Designing a minibinder against an Actinomycetota ester cyclase

Methionine is the signature residue of this site on an ester cyclase from Actinomycetota. Its flexible, oily side chain recurs across the site's helices and loops, among prolines and glycines.

Target sequence: MTTPDENAAIARELIQRVLNEGDIGFAEKTLSEDYVEKTPMPGGTADKAGAIAMFQMMRSQTPDMRIDVHDVIASRDKVAVHSTLKGTDTNGFMQGMAPTGKPFTVEAIDVFTFDANGQNTEHYGVYDMMGAMAQLGLMPMPGMS

Starting binder, 76 residues long: GEVREIILEELEIFREEMEKKDVLSGDELWSFLYFAGSTVGEKLDKLGISREEQREIIREIFEEIYELYLEMRRRR

A model of the two together, with the target as the first chain:
């Protein structure tokens, strides 16, 4: 049975290896077959295949993306991660729109749930996408709630 | 024109979708804008509008949707 500290290490490794480095094989090993995404992207599916497709799409849309982890809090079977995704809008931040060429950041909170074997069974995320859109000039600046 | 009709249609769709909801959250706004951008982009492609001009039109739609969103939240 994995401990909260071991789960925290797995969560950090998922972010670093899969999202920052593109090691999709690590995601395939670490996400359980019954994985559920509680907050899929618009148009995405809530299963393991949907999550892997999302990871690949993120890297394709923002090839220079880098996620910096700031804080990790683990208790029982859950790990919460506060991070910032940084990137440049070279391929289109919104599907179907011309890219702005501008840099952006997305503040993120991710919550991972792990089973006793250390597999990731569930994920929930909150992302400041409206803030990123404002940075890119696609929305009005401050006061968005 | 045809572009103006697209803008007005998206605003009407937004209003109708959001009136069904008890609470208007930033997540609901983001989800709508995500699909609206793609939907409008396809319609503007059919009109032969350049992608750079499409971005400006879609930005205008987003600003009007955001203004309407704030107005609808204030009424609740």
């Amino acid at each position: 049975m994995t401990t909260p500290d071991e789960n925290a290490a797995i969560a950090r490794e998922l972010i670093q290896r899969v999202l920052n480095e593109g090691d999709i094989g690590f995601a395939e090993k670490t996400l359980s077959e019954d994985y559920v995404e509680k907050t899929p992207m618009p148009g995405g599916t809530a299963d393991k295949a949907g999550a892997i497709a999302m990871f690949q799409m993120m890297r394709s849309q923002t090839p220079d993306m880098r996620i910096d982890v700031h804080d990790v809090i683990a208790s029982r079977d859950k790990v919460a991660v506060h991070s910032t995704l940084k990137g440049t809008d070279t391929n289109g931040f919104m599907q179907g729109m011309a890219p702005t060429g501008k840099p952006f950041t997305v503040e993120a909170i991710d919550v991972f749930t792990f089973d006793a074997n250390g597999q990731n069974t569930e994920h929930y995320g909150v992302y400041d996408m409206m803030g990123a859109m404002a940075q890119l000039g696609l929305m009005p600046m401050p006061g968005m709630s | 024109g045809e572009v103006r009709e697209i803008i007005l249609e998206e605003l009407e769709i937004f209003r109708e979708e959001m009136e069904k909801k008890d609470v208007l959250s930033g997540d609901e706004l983001w989800s709508f804008l995500y699909f609206a951008g793609s939907t409008v982009g396809e319609k503007l492609d059919k009109l032969g509008i350049s992608r750079e001009e499409q971005r400006e039109i879609i930005r205008e739609i987003f600003e009007e949707i955001y203004e309407l969103y704030l107005e609808m939240r204030r009424r609740r």

Every structure and outcome here is a computed prediction, and none has been measured. The binder meets the target with its second helix, including Trp30, Leu33 and Tyr34, and its third, including Arg55, Phe62 and Tyr66. Each variant makes swaps in the parent, meaning the best binder so far.

1. What happens with Tyr34Pro, Arg55Phe and Tyr66Ile? Tyr34 rests on target Pro42 and Met94, Arg55 hydrogen-bonds to the backbone of target Ala98 and Pro99, and Tyr66 covers target Met139 and Pro140. The modelled interface deteriorates sharply, and the parent stays. No reliable binding pose emerges. Proline probably disrupts the second helix, though the other swaps may share the blame.

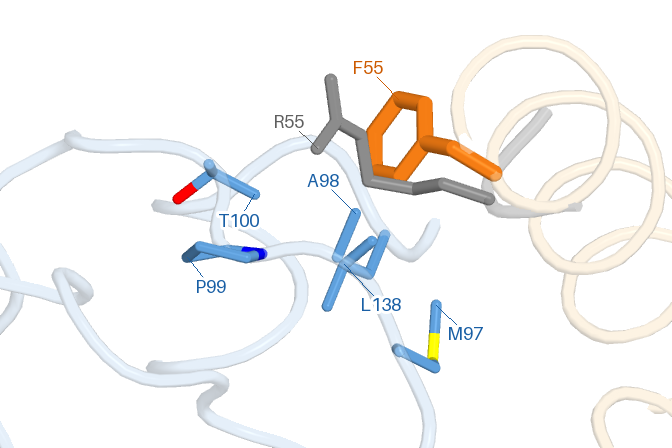
Arg55Phe, laid onto the parent's pose near target Ala98 and Pro99, with the old side chain gray, the new one orange and target residues blue. Throughout, dashed lines are the polar contacts of just the one model drawn; the description keeps to bonds found in a majority of the models.

2. How do Phe62Met and Tyr69Pro fare? Phe62 sits against target Met94, Met133 and Met139, while Tyr69 makes no lasting contact. This variant is far inferior by the score. It cannot be placed on the target with confidence, perhaps because proline distorts the third helix or because the methionine patch loses an aromatic partner.

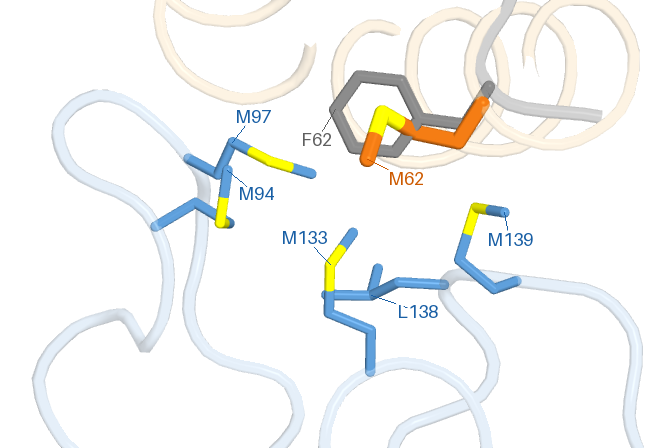
Phe62Met, laid onto the parent's pose among target Met94, Met133 and Met139.

3. What comes of Trp30Phe with Gly41Ser? Trp30 touches target Phe93, Met94, Met129, Met130 and Met133, and Gly41 has no steady partner. The modelled interface improves, and both swaps carry forward. Phe30 gives up target Phe93, keeps the methionines and adds target Met41 and Pro42, while Ser41 hydrogen-bonds to the backbone of target Gly96. The smaller ring may fit better, but its effect cannot be separated from the serine's.

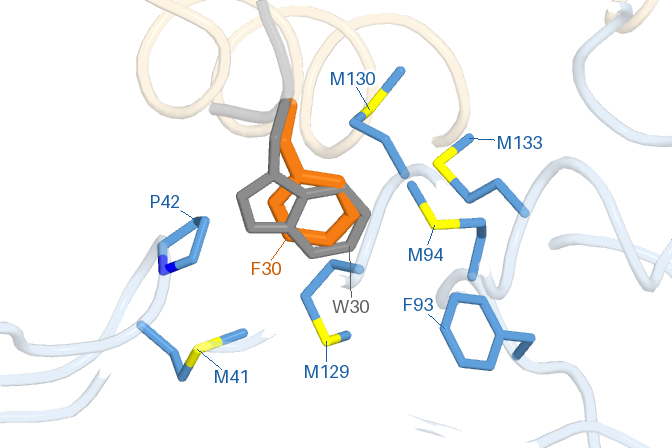
Trp30Phe with target Met41, Pro42, Phe93, Met94, Met129, Met130 and Met133.

4. What about Leu33Arg, Arg59Gln and Arg73Tyr? Leu33 lies against target Met130, Met133 and Met139, Arg59 meets target Gly137 and Leu138, and Arg73 has no stable contact in this parent. Binding is predicted to weaken greatly, and no dependable pose is found. The likeliest cause is Arg33, since burying a charge among methionines strips away its water without supplying a partner.

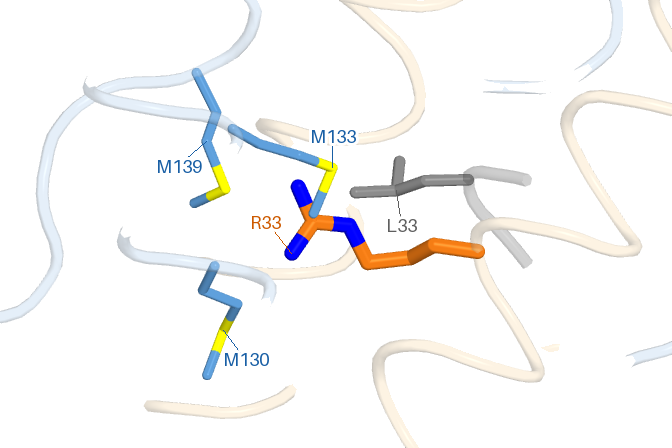
Leu33Arg beside target Met130, Met133 and Met139.

5. Do Ser38Lys and Arg59Lys make a difference? Ser38 only grazes target Gln95, and Arg59 leans on target Gly137 and Leu138. The pair is superior by the score, making this variant the parent. Lys59 keeps those contacts and adds a hydrogen bond to the Gly137 backbone. That bond plausibly explains the gain, as Lys38 finds no steady partner and Phe30 loses target Met41, but lysine at 38 could also favor the helix.

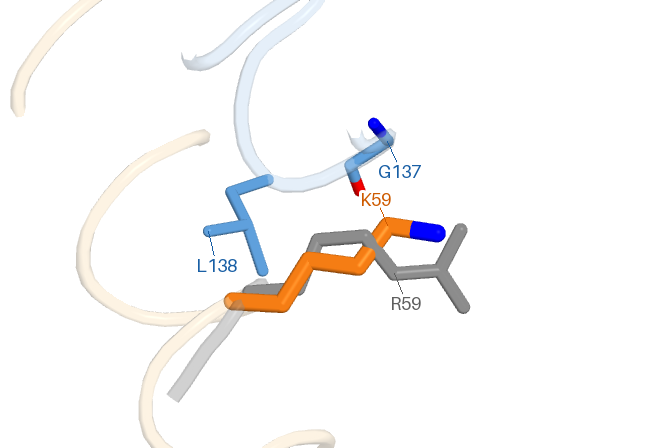
Arg59Lys next to target Gly137 and Leu138.

6. Where do Phe30Met and Arg51Glu lead? Phe30 contacts target Pro42, Met129, Met130 and Met133, and Arg51, in the third helix, hydrogen-bonds to the backbone of target Gly96. The modelled interface deteriorates badly. Met30 keeps the methionines but misses Pro42, while Glu51 loses the bond and touches target Ala98 instead. Binder Leu33 and Arg55 also shed contacts. Glutamate cannot donate a hydrogen bond to a backbone carbonyl, which may compound the loss of the ring.

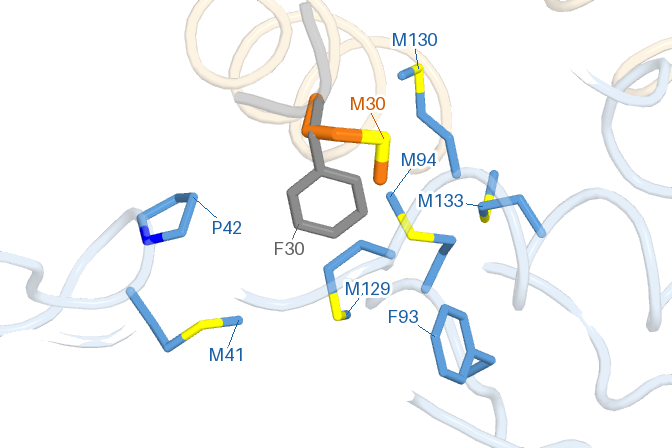
Phe30Met with target Pro42, Met129, Met130 and Met133.

7. What follows from Ser31Met, Lys59Gln and Tyr66Met? Ser31 brushes target Pro42, Lys59 bonds to target Gly137, and Tyr66 lies over target Met139 and Pro140. A large weakening of binding is predicted. Met31 settles on Pro42 and Met66 keeps the tyrosine's partners, but Gln59 disengages, and binder Ser41 and Arg55 lose their bonds to target Gly96 and Ala98. A looser hold on the target's loops may be responsible.

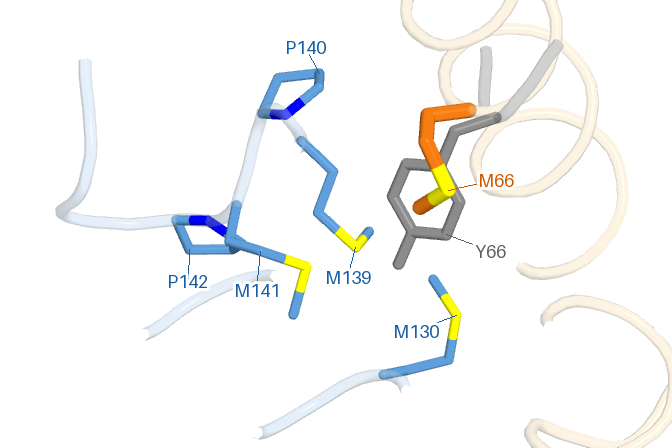
Tyr66Met near target Met139, Pro140 and Pro142.

8. How does the binder respond to Phe35Ile and Ile58Lys? Phe35 covers target Pro42 and Gly43, and Ile58 presses on target Met97. The result is inferior by the score. Ile35 retains only Pro42, while Lys58 still touches Met97 and gains a hydrogen bond to the backbone of target Gly96. That bond may not repay the cost of putting a charge beside methionine.

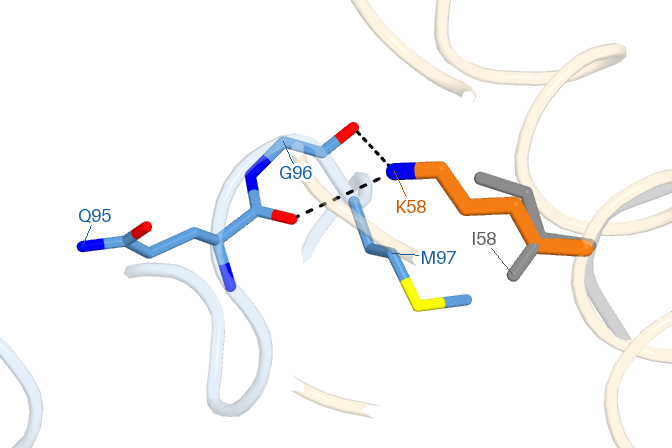
Ile58Lys alongside target Gln95, Gly96 and Met97.

9. What do Phe30Ile, Arg51Val and Arg55Gln do together? Phe30 spans target Pro42 and the methionines around Met130, while the arginines bond to the target backbone at Gly96, Ala98 and Pro99. The modelled interface deteriorates. The binder shifts, Ile30 misses Pro42, Val51 loses steady contact, and Gln55 touches target Met97 and Ala98 without bonding. The shorter side chains probably lack the reach to hold the earlier pose.

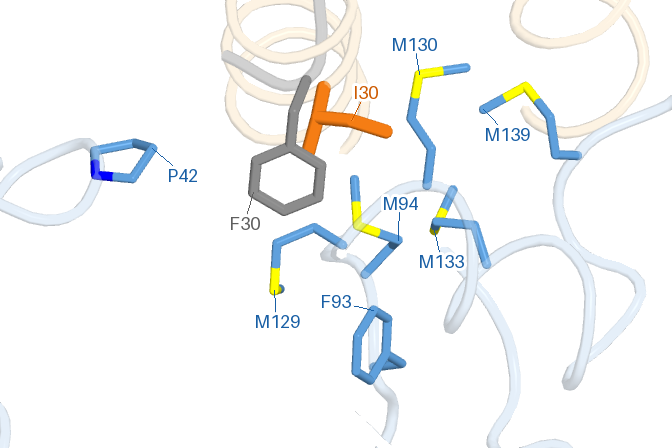
Phe30Ile amid target Pro42, Met94, Met129, Met130 and Met133.

10. What is the effect of Tyr34Leu, Phe35Ala and Ile58Glu? Tyr34 meets target Pro42 and Met94, Phe35 target Pro42 and Gly43, and Ile58 target Met97. By the score, this variant is far inferior. Its placement is too uncertain to read contacts from. Removing both rings while setting an acid beside Met97 likely costs too much nonpolar packing.

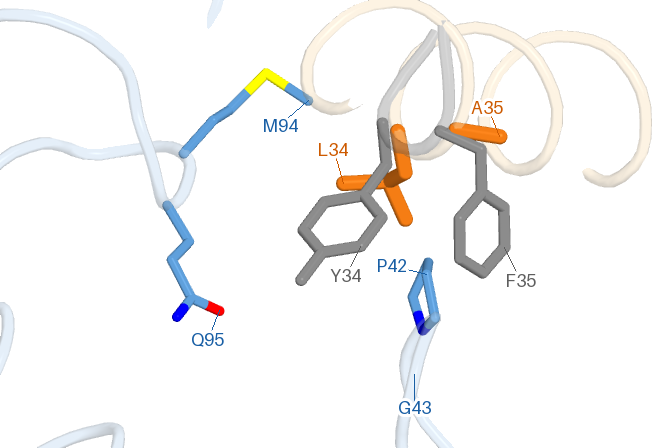
Tyr34Leu and Phe35Ala, laid onto the parent's pose near target Pro42, Gly43 and Met94.

11. How do Phe35Glu and Arg55Ile compare with the parent? Phe35 lies on target Pro42 and Gly43, and Arg55 reaches target Met97, Thr100 and Leu138 besides bonding to Ala98 and Pro99. Predicted binding is about the same, so the parent stays. Glu35 only skims its neighbors, and Ile55 rests on target Ala98 and Thr100 without hydrogen bonds. Both old side chains seem replaceable, although new contacts, such as binder Phe62 with target Met97, may compensate.

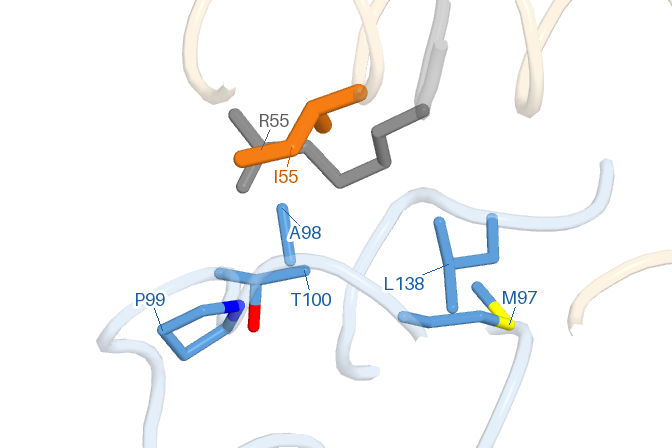
Arg55Ile by target Ala98, Pro99 and Thr100.

12. What do Leu24Arg and Phe35Gln bring? Leu24 sits in a binder loop without steady target contact, and Phe35 touches target Pro42 and Gly43. The modelled interface holds roughly level, and neither swap is kept. Arg24 likewise stays off the target, while Gln35 retains Pro42, again suggesting that position 35 needs no ring.

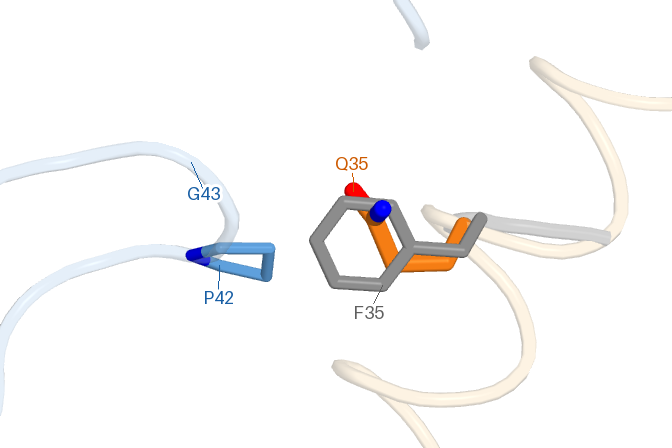
Phe35Gln beside target Pro42 and Gly43.

13. What happens when Arg55Gln accompanies Tyr66Phe? Arg55 bonds to target Ala98 and Pro99, and Tyr66 rests on target Met139 and Pro140. The swaps are predicted to weaken binding. Phe66 preserves the ring's contacts, but Gln55 loses the bonds along with target Thr100 and Leu138, and binder Ser41 loses its bond to target Gly96. Since isoleucine at 55 is tolerated without bonding, poorer packing by glutamine or the missing tyrosine hydroxyl may matter.

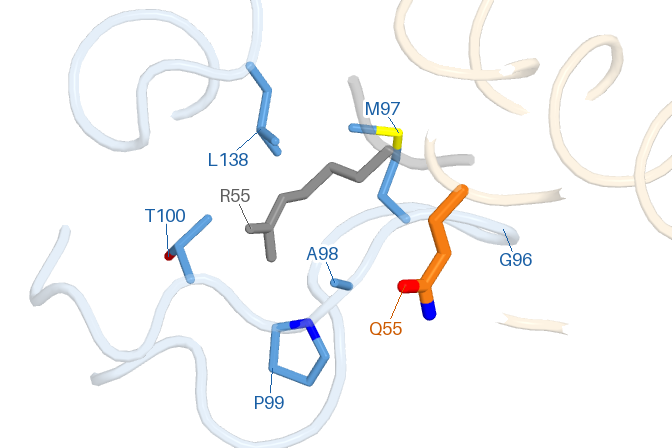
Arg55Gln with target Met97, Ala98, Pro99, Thr100 and Leu138.

14. How does Leu33Pro fare with Phe62Trp? Both old residues touch target Met133 and Met139, with Leu33 also on target Met130 and Phe62 on target Met94. The modelled interface deteriorates severely, leaving no trustworthy pose. Proline may break the second helix, and tryptophan may crowd the center of the interface.

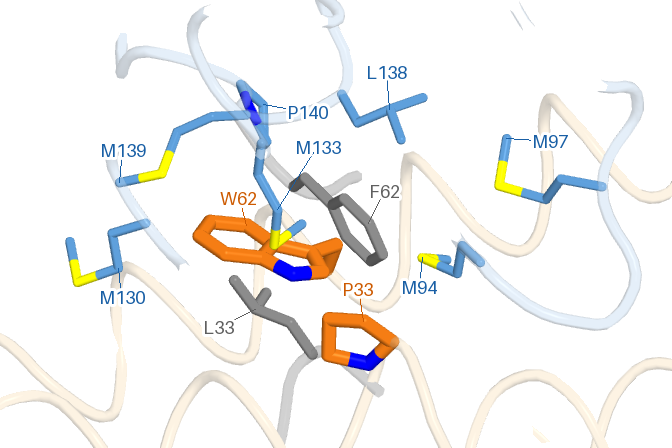
Phe62Trp and Leu33Pro among target Met94, Met130, Met133 and Met139.

15. What results from Phe35Leu, Gly37Ala and Arg51Lys? Phe35 contacts target Pro42 and Gly43, Gly37 has no steady partner, and Arg51 bonds to target Gly96. Binding is predicted to strengthen greatly, and all three swaps enter the parent. Ala37 now nestles against target Met94 and Met97, while Leu35 keeps Pro42 and Lys51 keeps the bond. Binder Tyr34 and Phe62 gain target Met41 and Met97 respectively, and Ser41 trades its Gly96 bond for simple contact. Alanine plausibly fills a gap and steadies the helix, though it is not tested alone.

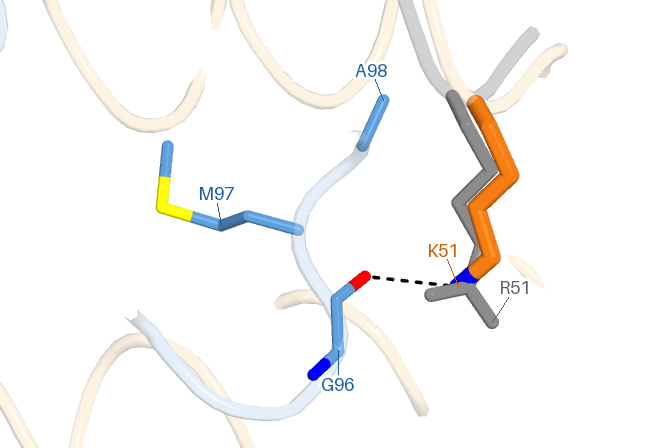
Arg51Lys near target Gly96, Met97 and Ala98.

16. What comes of Phe30Gly with Ala37Asn? Phe30 sits among target Met41, Met94, Met129, Met130 and Met133, and Ala37 touches target Met94 and Met97. The variant is far inferior by the score and is set aside. Gly30 makes no lasting contact. Asn37 keeps Met94 and bonds to the backbone of target Gln95, but both it and binder Ile58 lose Met97. A polar bond probably cannot make up for the cavity left by the ring.

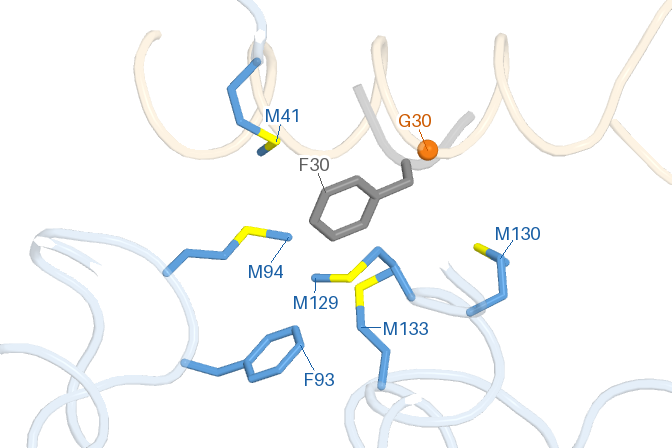
Phe30Gly with target Met41, Met94, Met129, Met130 and Met133.

The best design is variant 15, which carries Trp30Phe, Phe35Leu, Gly37Ala, Ser38Lys, Gly41Ser, Arg51Lys and Arg59Lys. It is far superior to the start by the score, and its interface is predicted with confidence.

Final sequence: GEVREIILEELEIFREEMEKKDVLSGDELFSFLYLAAKTVSEKLDKLGISKEEQREIIKEIFEEIYELYLEMRRRR

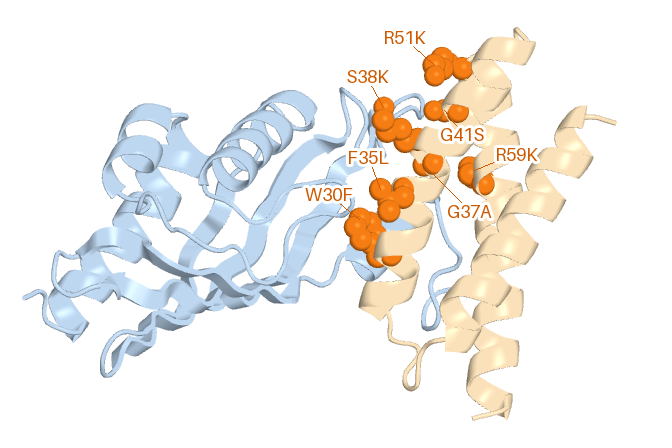
The whole final complex, with the target pale blue, the binder pale orange and side chains that differ from the start as orange spheres.

The predictions favor a binder that presents a nonpolar face to the target's methionines. Binder Phe30, Leu33, Tyr34, Ile58 and Phe62 carry that face, with small Ala37 against target Met94 and Met97 and the Tyr66 ring over target Met139 and Pro140. At the rim they favor long hydrogen-bond donors: Lys51 at the backbone of target Gly96, Lys59 beside target Leu138, and Arg55 at target Ala98 and Pro99, where isoleucine also appears tolerable. Binder position 35 accepts varied side chains. Because the swaps come in groups, each preference is an inference, but the predictions disfavor proline in the helices, charges at 33 or 58, glutamine at 55 or 59, and loss of the ring at 30 or the basic side chain at 51.